Scientist: The target is a DUF4893 domain-containing protein from Alphaproteobacteria.

Target sequence: MGSAALLLALLIGAAPPQSEDYTVLPPDMAAGLLKQCSRATPKPGESGWTPGKDDIARLEARIPGFLALAAELTSWDAKSRSELKDAPKGWLRQYVGIVRGGKRFIYGNFLPAKHGDWGEWRTEPMIVCDGGPVFFGLEYDVEKDRITDLAFNGSIA

Starting minibinder: LSDEKRPFRIIFEEVPDEDSDNGDIDYKLIIFDGDDEYIYKQNRKTGRFLPYNEAAPPLTEKKQELLTEATR

Backbone model:
């Protein structure tokens, strides 16, 4: 009784330290993560999936180039552009796998890490209803190896 | 006030090439800038994105190069 209970309590209460600045949320959290209030998001899918480390690595390799494109297509001032130049470095990243139209996607929610207290970001969707374009989300098409949707938060005056 | 209505969103949509029997894919680039919508469609033969709706200004060579990189 005591030994088995102690082992179970230790396993429950001793989650491994998170050393990575991203998390993969369970697929059933996709609907919640897509309910962002300061930006448009992709359509929901008929089901979900769990991306592996290799899937995330391929996605993240596409981010700097796509953000460079976005910076050229928007009318951002130099300060705003500069704040995003090192992404995804400096962001906490929440990913979730979505199956839509029989195709696999990964949606990512990006939170600037310099605010050091994001609470339960590793296990719960984070929704920020302002904050401007340092908060953003994107979707990656796994089979095509492309980012296909990128949206930035607005600001509430 | 109206600044809360200015999220920026960029979408690549894959569109089947109706003139192709082998299932070739074109890209459509859609930019939302607040209430403005700019649409570009890729010309498969040249690879260039050309304005599709009246509001869309022509893209600079730098932007065409970045788009080629993003769609490679």
């Amino acid at each position: 009784m005591g030994s088995a209970a102690l082992l179970l309590a230790l396993l429950i209460g001793a989650a491994p330290p998170q050393s990575e600045d991203y998390t993969v949320l369970p697929p059933d959290m996709a609907a919640g993560l897509l309910k962002q209030c300061s930006r448009a998001t992709p359509k929901p899918g008929e089901s979900g999936w769990t991306p592996g480390k290799d899937d995330i690595a391929r996605l993240e390799a596409r981010i700097p180039g796509f953000l460079a494109l976005a910076a050229e297509l928007t009318s951002w001032d130099a300060k705003s552009r500069s704040e995003l130049k090192d992404a995804p470095k400096g962001w906490l990243r929440q990913y979730v796998g979505i199956v839509r139209g029989g195709k696999r996607f990964i949606y990512g929610n990006f939170l600037p890490a310099k605010h050091g207290d994001w609470g339960e970001w590793r296990t719960e969707p984070m929704i920020v209803c302002d904050g401007g374009p340092v908060f953003f989300g994107l979707e990656y098409d796994v089979e095509k190896d492309r980012i296909t949707d990128l949206a930035f938060n607005g600001s509430i005056a | 006030l109206s600044d809360e209505k200015r999220p920026f969103r960029i979408i690549f949509e894959e569109v089947p090439d109706e003139d192709s029997d082998n299932g070739d894919i074109d890209y459509k680039l859609i930019i939302f800038d607040g209430d403005d919508e700019y649409i570009y469609k890729q010309n498969r033969k040249t690879g260039r994105f050309l304005p599709y709706n009246e509001a869309a200004p022509p893209l600079t060579e730098k932007k065409q190069e970045l788009l080629t990189e993003a769609t490679r």

Every structure and binding outcome here comes from computation, not experiment.

What does F8H/I10H, in the binder's first strand, do?

Colleague: Predicted affinity is far lower. Binder F8 originally rests against target T74, W76 and F152, and binder I10 against target F66 and A70. With histidines, the binder shifts and loses its backbone hydrogen bonds to target F152, L150 and T148. Polar rings may suit this largely hydrophobic surface poorly, though this round cannot apportion the blame. The start remains the baseline.

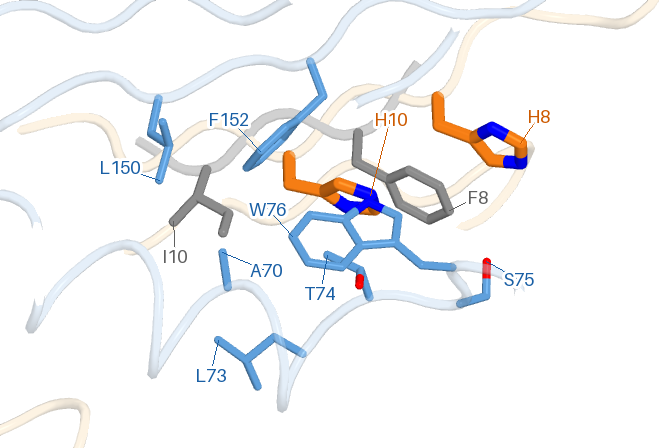
F8H/I10H near target A70, T74, W76 and F152, with old side chains gray, new ones orange and target residues blue. Here and below, any dashes link polar atoms that lie close in one sampled model; the discussion ignores those that don't recur across predictions.

Scientist: What about E14L/K63E, in the first strand and the helix?

Colleague: Predicted affinity is about the same, so neither is kept. Binder L14 still touches target K144 but gives up the glutamate's salt bridge to target R146. Binder position 63 lies against target E72 and L73 with either charge.

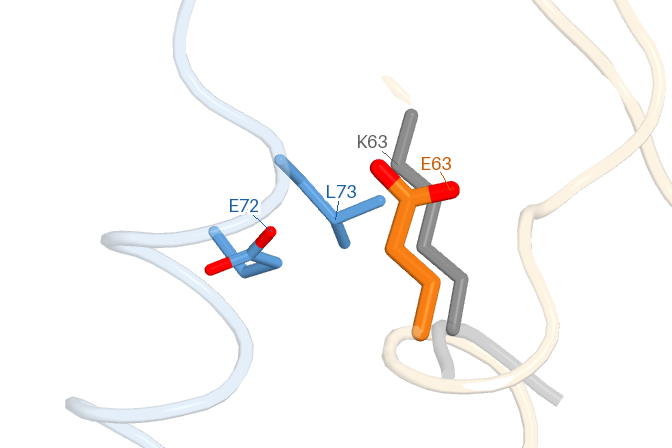
K63E beside target E72 and L73.

Scientist: And R9F, in the first strand?

Colleague: That gives much lower predicted affinity. Phenylalanine keeps the contacts with target A40 and A151, but cannot replace arginine's salt bridge to target D149 or its hydrogen bond to the target T41 backbone. Those polar links probably matter, and R9 stays.

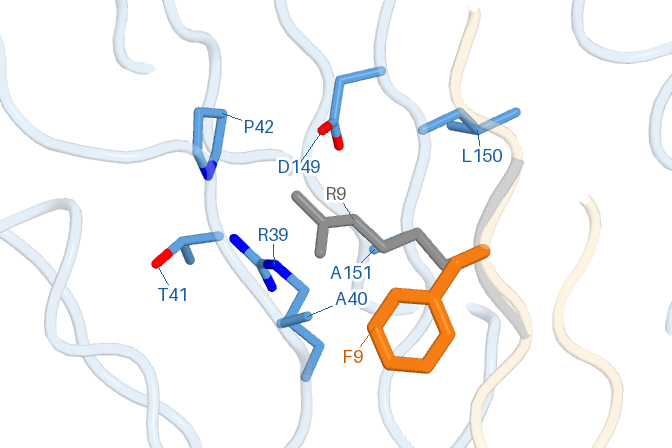
R9F among target A40, T41, D149 and A151.

Scientist: How does E4T, in the opening loop, fare?

Colleague: It leaves predicted affinity essentially unchanged and is set aside. Binder E4 only grazes target S155 and I156, and threonine makes no lasting contact, so there seems little to lose.

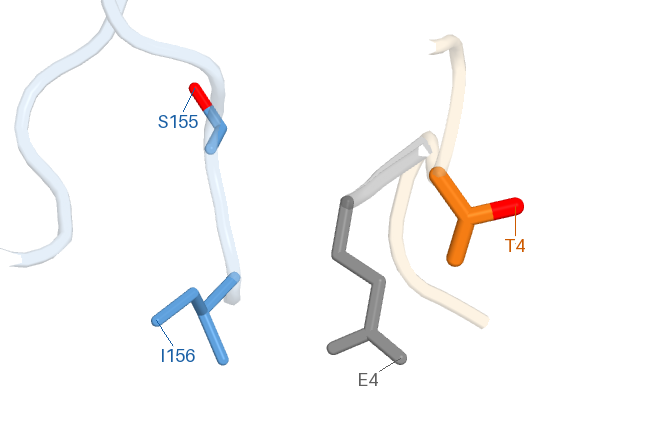
E4T near target S155 and I156.

Scientist: What happens with E4V/R9A?

Colleague: Predicted affinity is lower, and the baseline stands. Binder V4 skims the same residues as the glutamate. Binder A9 retains contact with target A151 but no longer reaches A40, T41 or D149, making it the likelier cause.

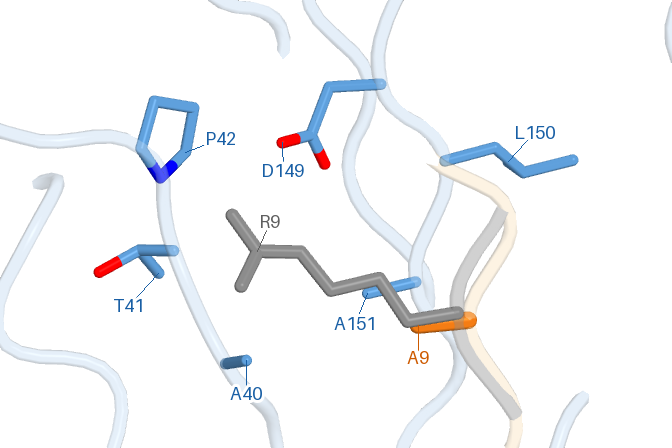
R9A with target A40, T41, D149 and A151.

Scientist: And R9K/I10L, both in the first strand?

Colleague: The pair has lower predicted affinity and is dropped. Lysine preserves the salt bridge to target D149 but not the hydrogen bond to T41. Leucine keeps isoleucine's contacts and adds target L73. This hints that a positive charge alone does not replace arginine.

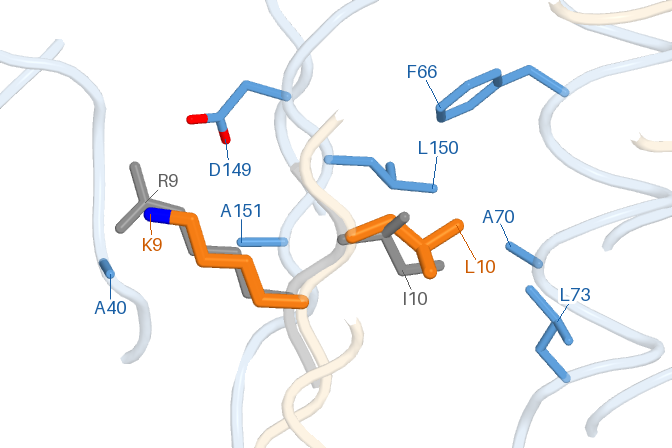
R9K/I10L near target F66, A70, L73 and D149.

Scientist: What does L1Y/I10H do?

Colleague: Predicted affinity comes out far lower, so both are discarded. At the binder's free tip, the new Y1 merely brushes target I156. Binder H10 keeps the backbone bond to target L150 and touches A70 and L73, but loses F66. I suspect that aromatic target residue needs a hydrophobic partner here.

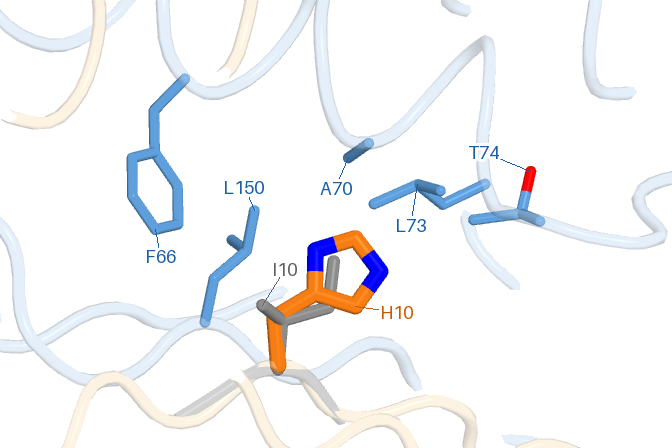
I10H beside target F66, A70, L73 and L150.

Scientist: What about I10L alone?

Colleague: There is no real change in predicted affinity, so I10 stays. Leucine holds on to target F66, A70 and the L150 backbone, and adds L69 and L73. Either aliphatic side chain appears to fit, which points to lysine as the trouble in R9K/I10L.

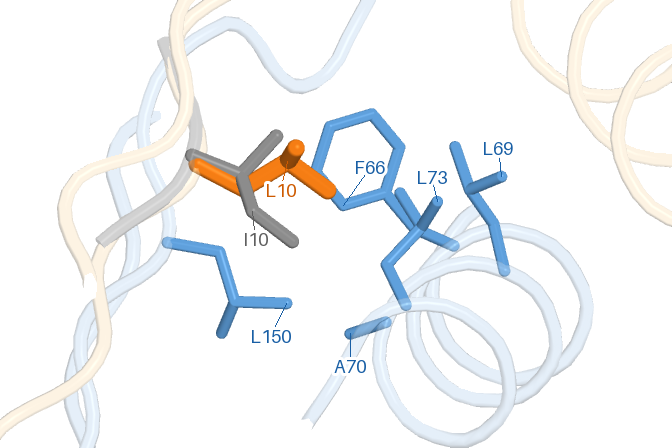
I10L among target F66, L69, A70 and L73.

Scientist: How about R9E/T71W, in the first strand and at the helix's end?

Colleague: Predicted affinity holds level, and neither is adopted. Binder E9 loses arginine's polar links and puts a negative charge near target D149. Binder W71 keeps the backbone hydrogen bond to target R146 and now lies against it, while binder Y27 loses its hold there. Tryptophan may offset a cost at position 9, but neither change appears alone.

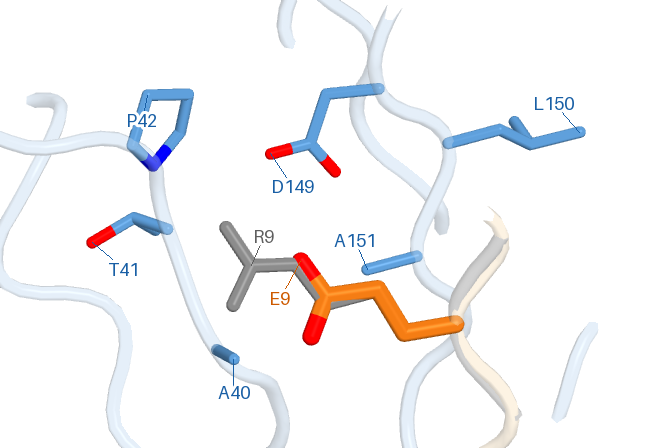
R9E near target T41, D149 and A151.

Scientist: And E4Q, back in the loop?

Colleague: Predicted affinity is similar, so the baseline is still the start. Glutamine glances off target S155 and A157 rather than S155 and I156, remaining on the fringe.

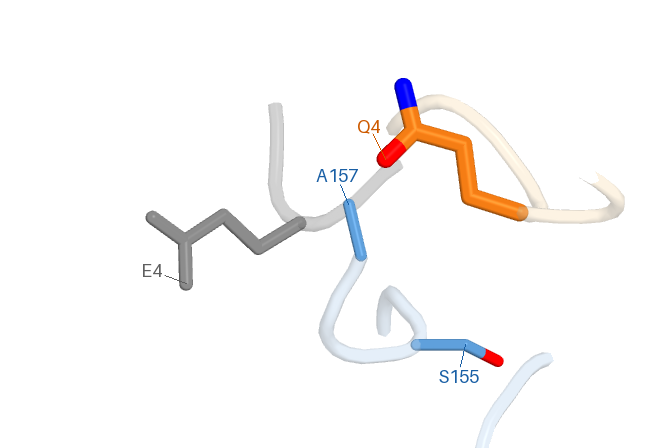
E4Q near target S155 and A157, with the old binder overlaid on the new pose.

Scientist: What does F12L, in the first strand, do?

Colleague: Predicted affinity is higher, and this becomes the baseline. Binder F12 lies against target F66 and L69; leucine touches F66 and T148 and preserves the backbone bond to T148. The smaller hydrophobic side chain may fit more easily between the target's helix and strand.

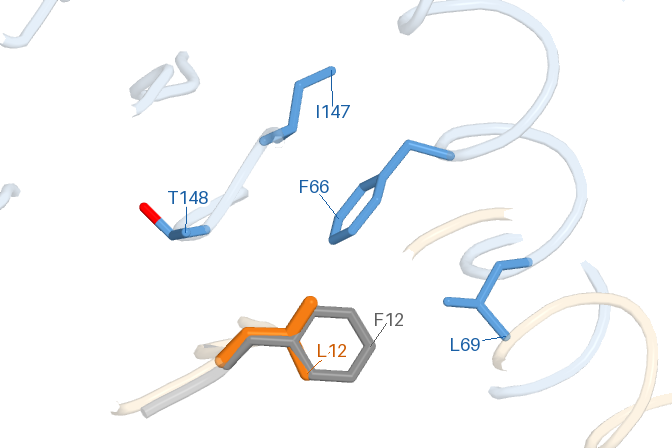
F12L among target F66, L69, I147 and T148.

Scientist: On that baseline, what about Y27Q/L66K, in the second strand and the helix?

Colleague: They make little difference to predicted affinity and are left out. Binder Q27 still hydrogen-bonds to target R146 without the ring's packing. Binder K66 loses target A68 but keeps L69 and E72, perhaps because lysine's long carbon chain partly stands in for leucine.

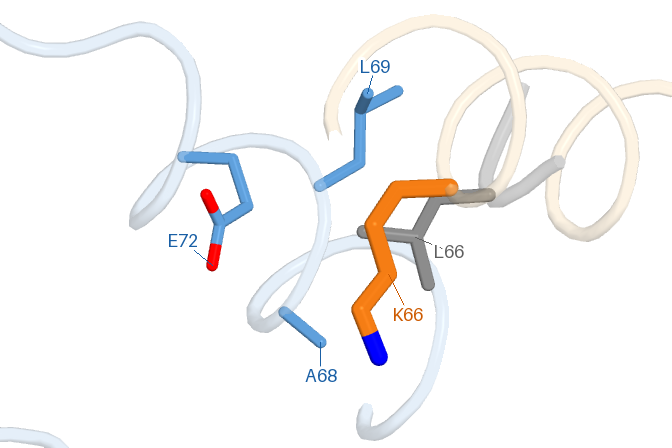
L66K beside target A68, L69 and E72.

Scientist: And Y27F/A70V, in the same strand and helix?

Colleague: This pair gives higher predicted affinity and joins F12L in the baseline. Binder F27 rests on target R146 without tyrosine's hydrogen bond. Binder V70 reaches target L69 as well as F66, and binder E14 gains contact with target K144 and a salt bridge to R146. Fuller hydrophobic packing is a plausible reason, but the credit belongs to the pair.

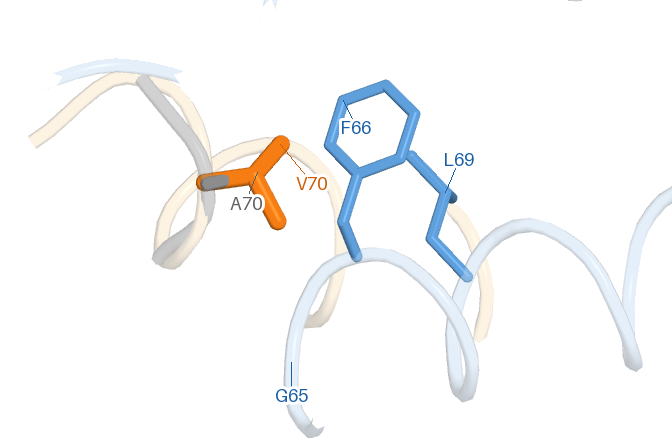
A70V near target G65, F66 and L69.

Scientist: What about S2I/R72Q, at the binder's two ends?

Colleague: Predicted affinity stays about where it is, as does the baseline. Binder position 2 loses a faint touch on target A157, and position 72 trades a backbone hydrogen bond to target R146 for a passing contact. Neither interaction looks essential.

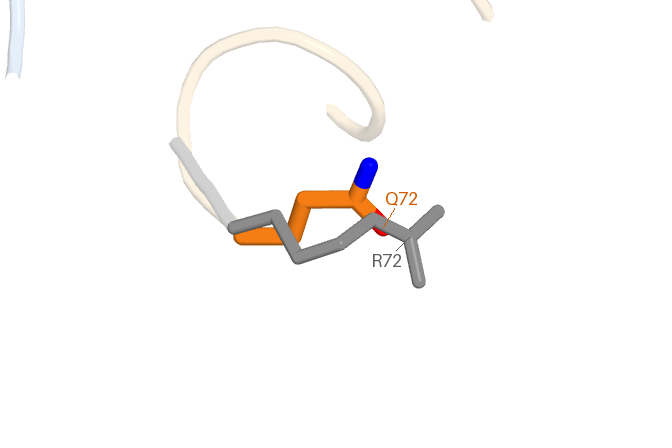
R72Q, with no target residue close enough to draw.

Scientist: How does K62Y/L66D, in the helix, turn out?

Colleague: Much lower in predicted affinity, so it is dropped. Binder Y62 loses lysine's salt bridge to target E72. Binder D66 touches target G65 in place of A68, L69 and E72, and binder K63 comes away from target E72 and L73. A short, acidic side chain probably suits this hydrophobic and acidic patch poorly, although the lost bridge could also be responsible.

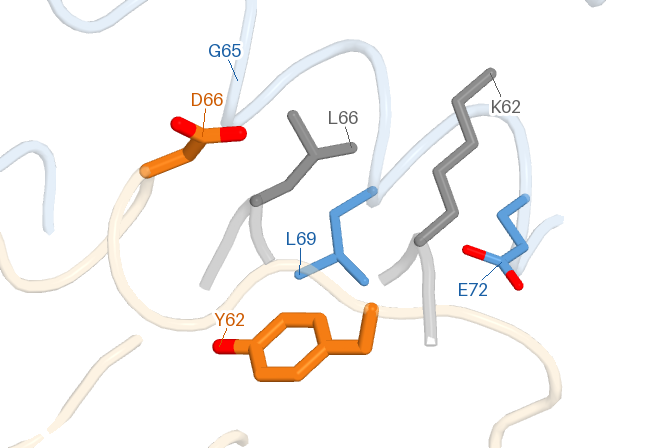
K62Y/L66D near target G65, L69 and E72, with the old binder overlaid on the new pose.

Scientist: What does D26I/F32K, in the second strand, do?

Colleague: Predicted affinity is higher, and both enter the baseline. Neither position contacts the target consistently before or after, and binder R72 loses its backbone bond to target R146. The contacts do not explain the gain.

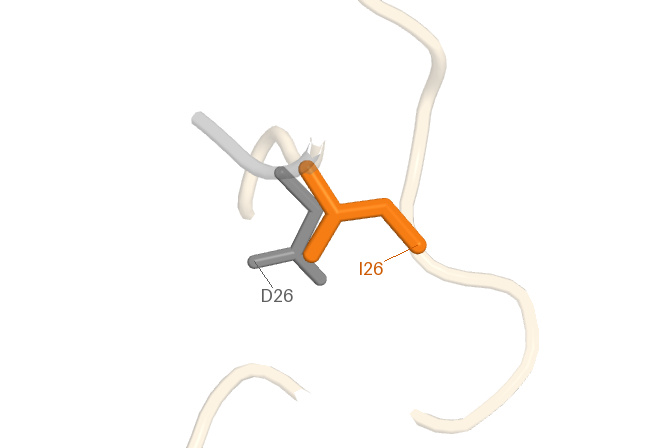
D26I, with no target residue within drawing range.

Scientist: And K28Q, on that strand?

Colleague: Predicted affinity is effectively unchanged, so K28 stays. Neither side chain has a stable target partner. Elsewhere, binder L12 picks up target F66 and binder R72 regains its bond to target R146, without evident benefit.

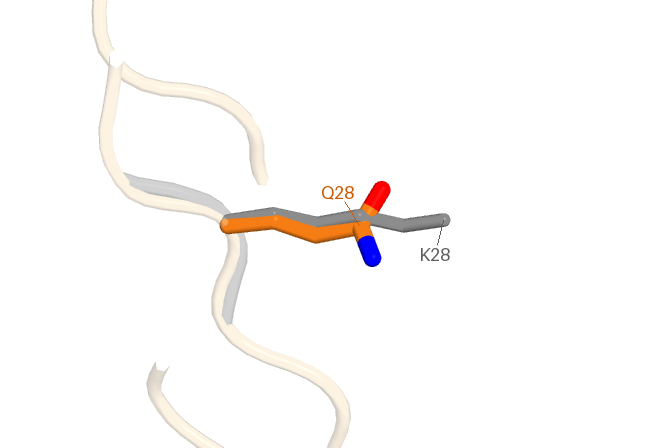
K28Q, with no target residue near enough to show.

Scientist: What about F8E, in the first strand?

Colleague: Predicted affinity is comparable, and F8 is retained. Glutamate gives up the ring's packing against target L73 and F152, but keeps T74 and the backbone bond to F152, and hydrogen-bonds to S75. Binder K5 exchanges target W76 for a salt bridge with D77. These polar contacts may compensate, so the ring seems replaceable.

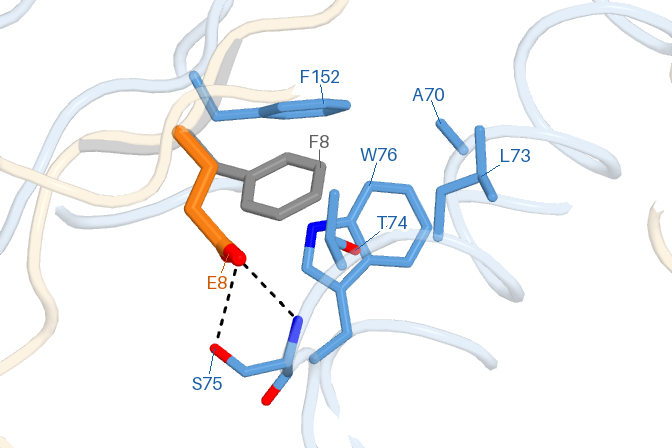
F8E among target L73, T74, S75 and F152.

Scientist: And R9L/L67Y, in the first strand and the helix?

Colleague: This round gives lower predicted affinity, and neither is kept. Binder L9 touches target A40 and A151 but forfeits the links to T41 and D149. Binder Y67 keeps target L69 and adds L73. Losing arginine is the likelier cause, though it is not isolated here.

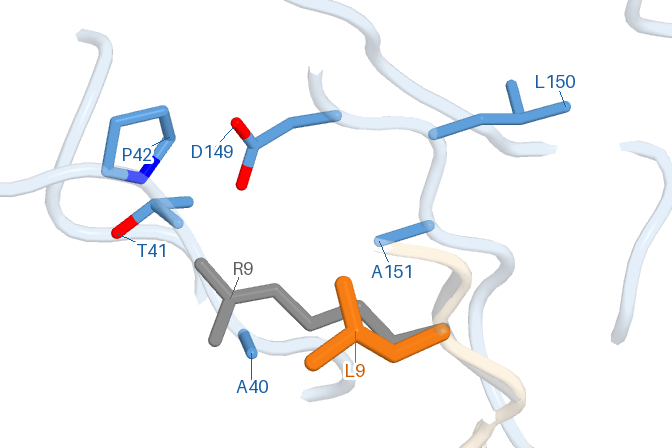
R9L beside target A40, T41, D149 and A151.

Scientist: Which design ranks highest overall?

Colleague: The one carrying F12L/D26I/Y27F/F32K/A70V. Its predicted affinity is far higher than the start's, and its interface is modelled with confidence.

Its sequence is: LSDEKRPFRIILEEVPDEDSDNGDIIFKLIIKDGDDEYIYKQNRKTGRFLPYNEAAPPLTEKKQELLTEVTR

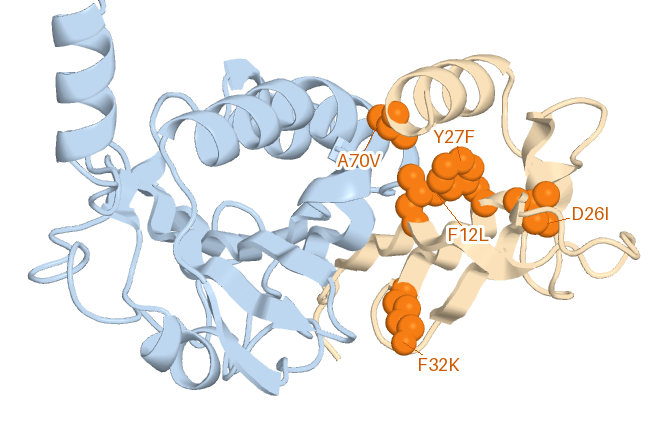
The whole final complex, with the target pale blue, the binder pale orange and side chains that differ from the start as orange spheres.

Scientist: So what does this target want from a binder?

Colleague: The predictions favor a strand whose positions 8, 10 and 12 pair through their backbones with target F152, L150 and T148. Binder position 9 does best as arginine, reaching both target D149 and T41. Position 10 suits isoleucine or leucine against target F66 and A70, and position 12 prefers leucine to phenylalanine. Position 8 accepts phenylalanine or glutamate.

Alongside the strand, they favor a helix covering target F66, L69, E72 and L73, with binder K62 supplying a salt bridge and binder L66, L67 and V70 supplying hydrophobic packing. Binder V70 is favored together with F27, which rests on target R146. Binder I26/K32 also helps as a pair, for unclear reasons, while the changes at binder positions 2, 4, 28 and 72 offer no gain.

The predictions argue against histidine at binder position 10, against K62Y/L66D, and against replacing R9, which breaks even only in R9E/T71W.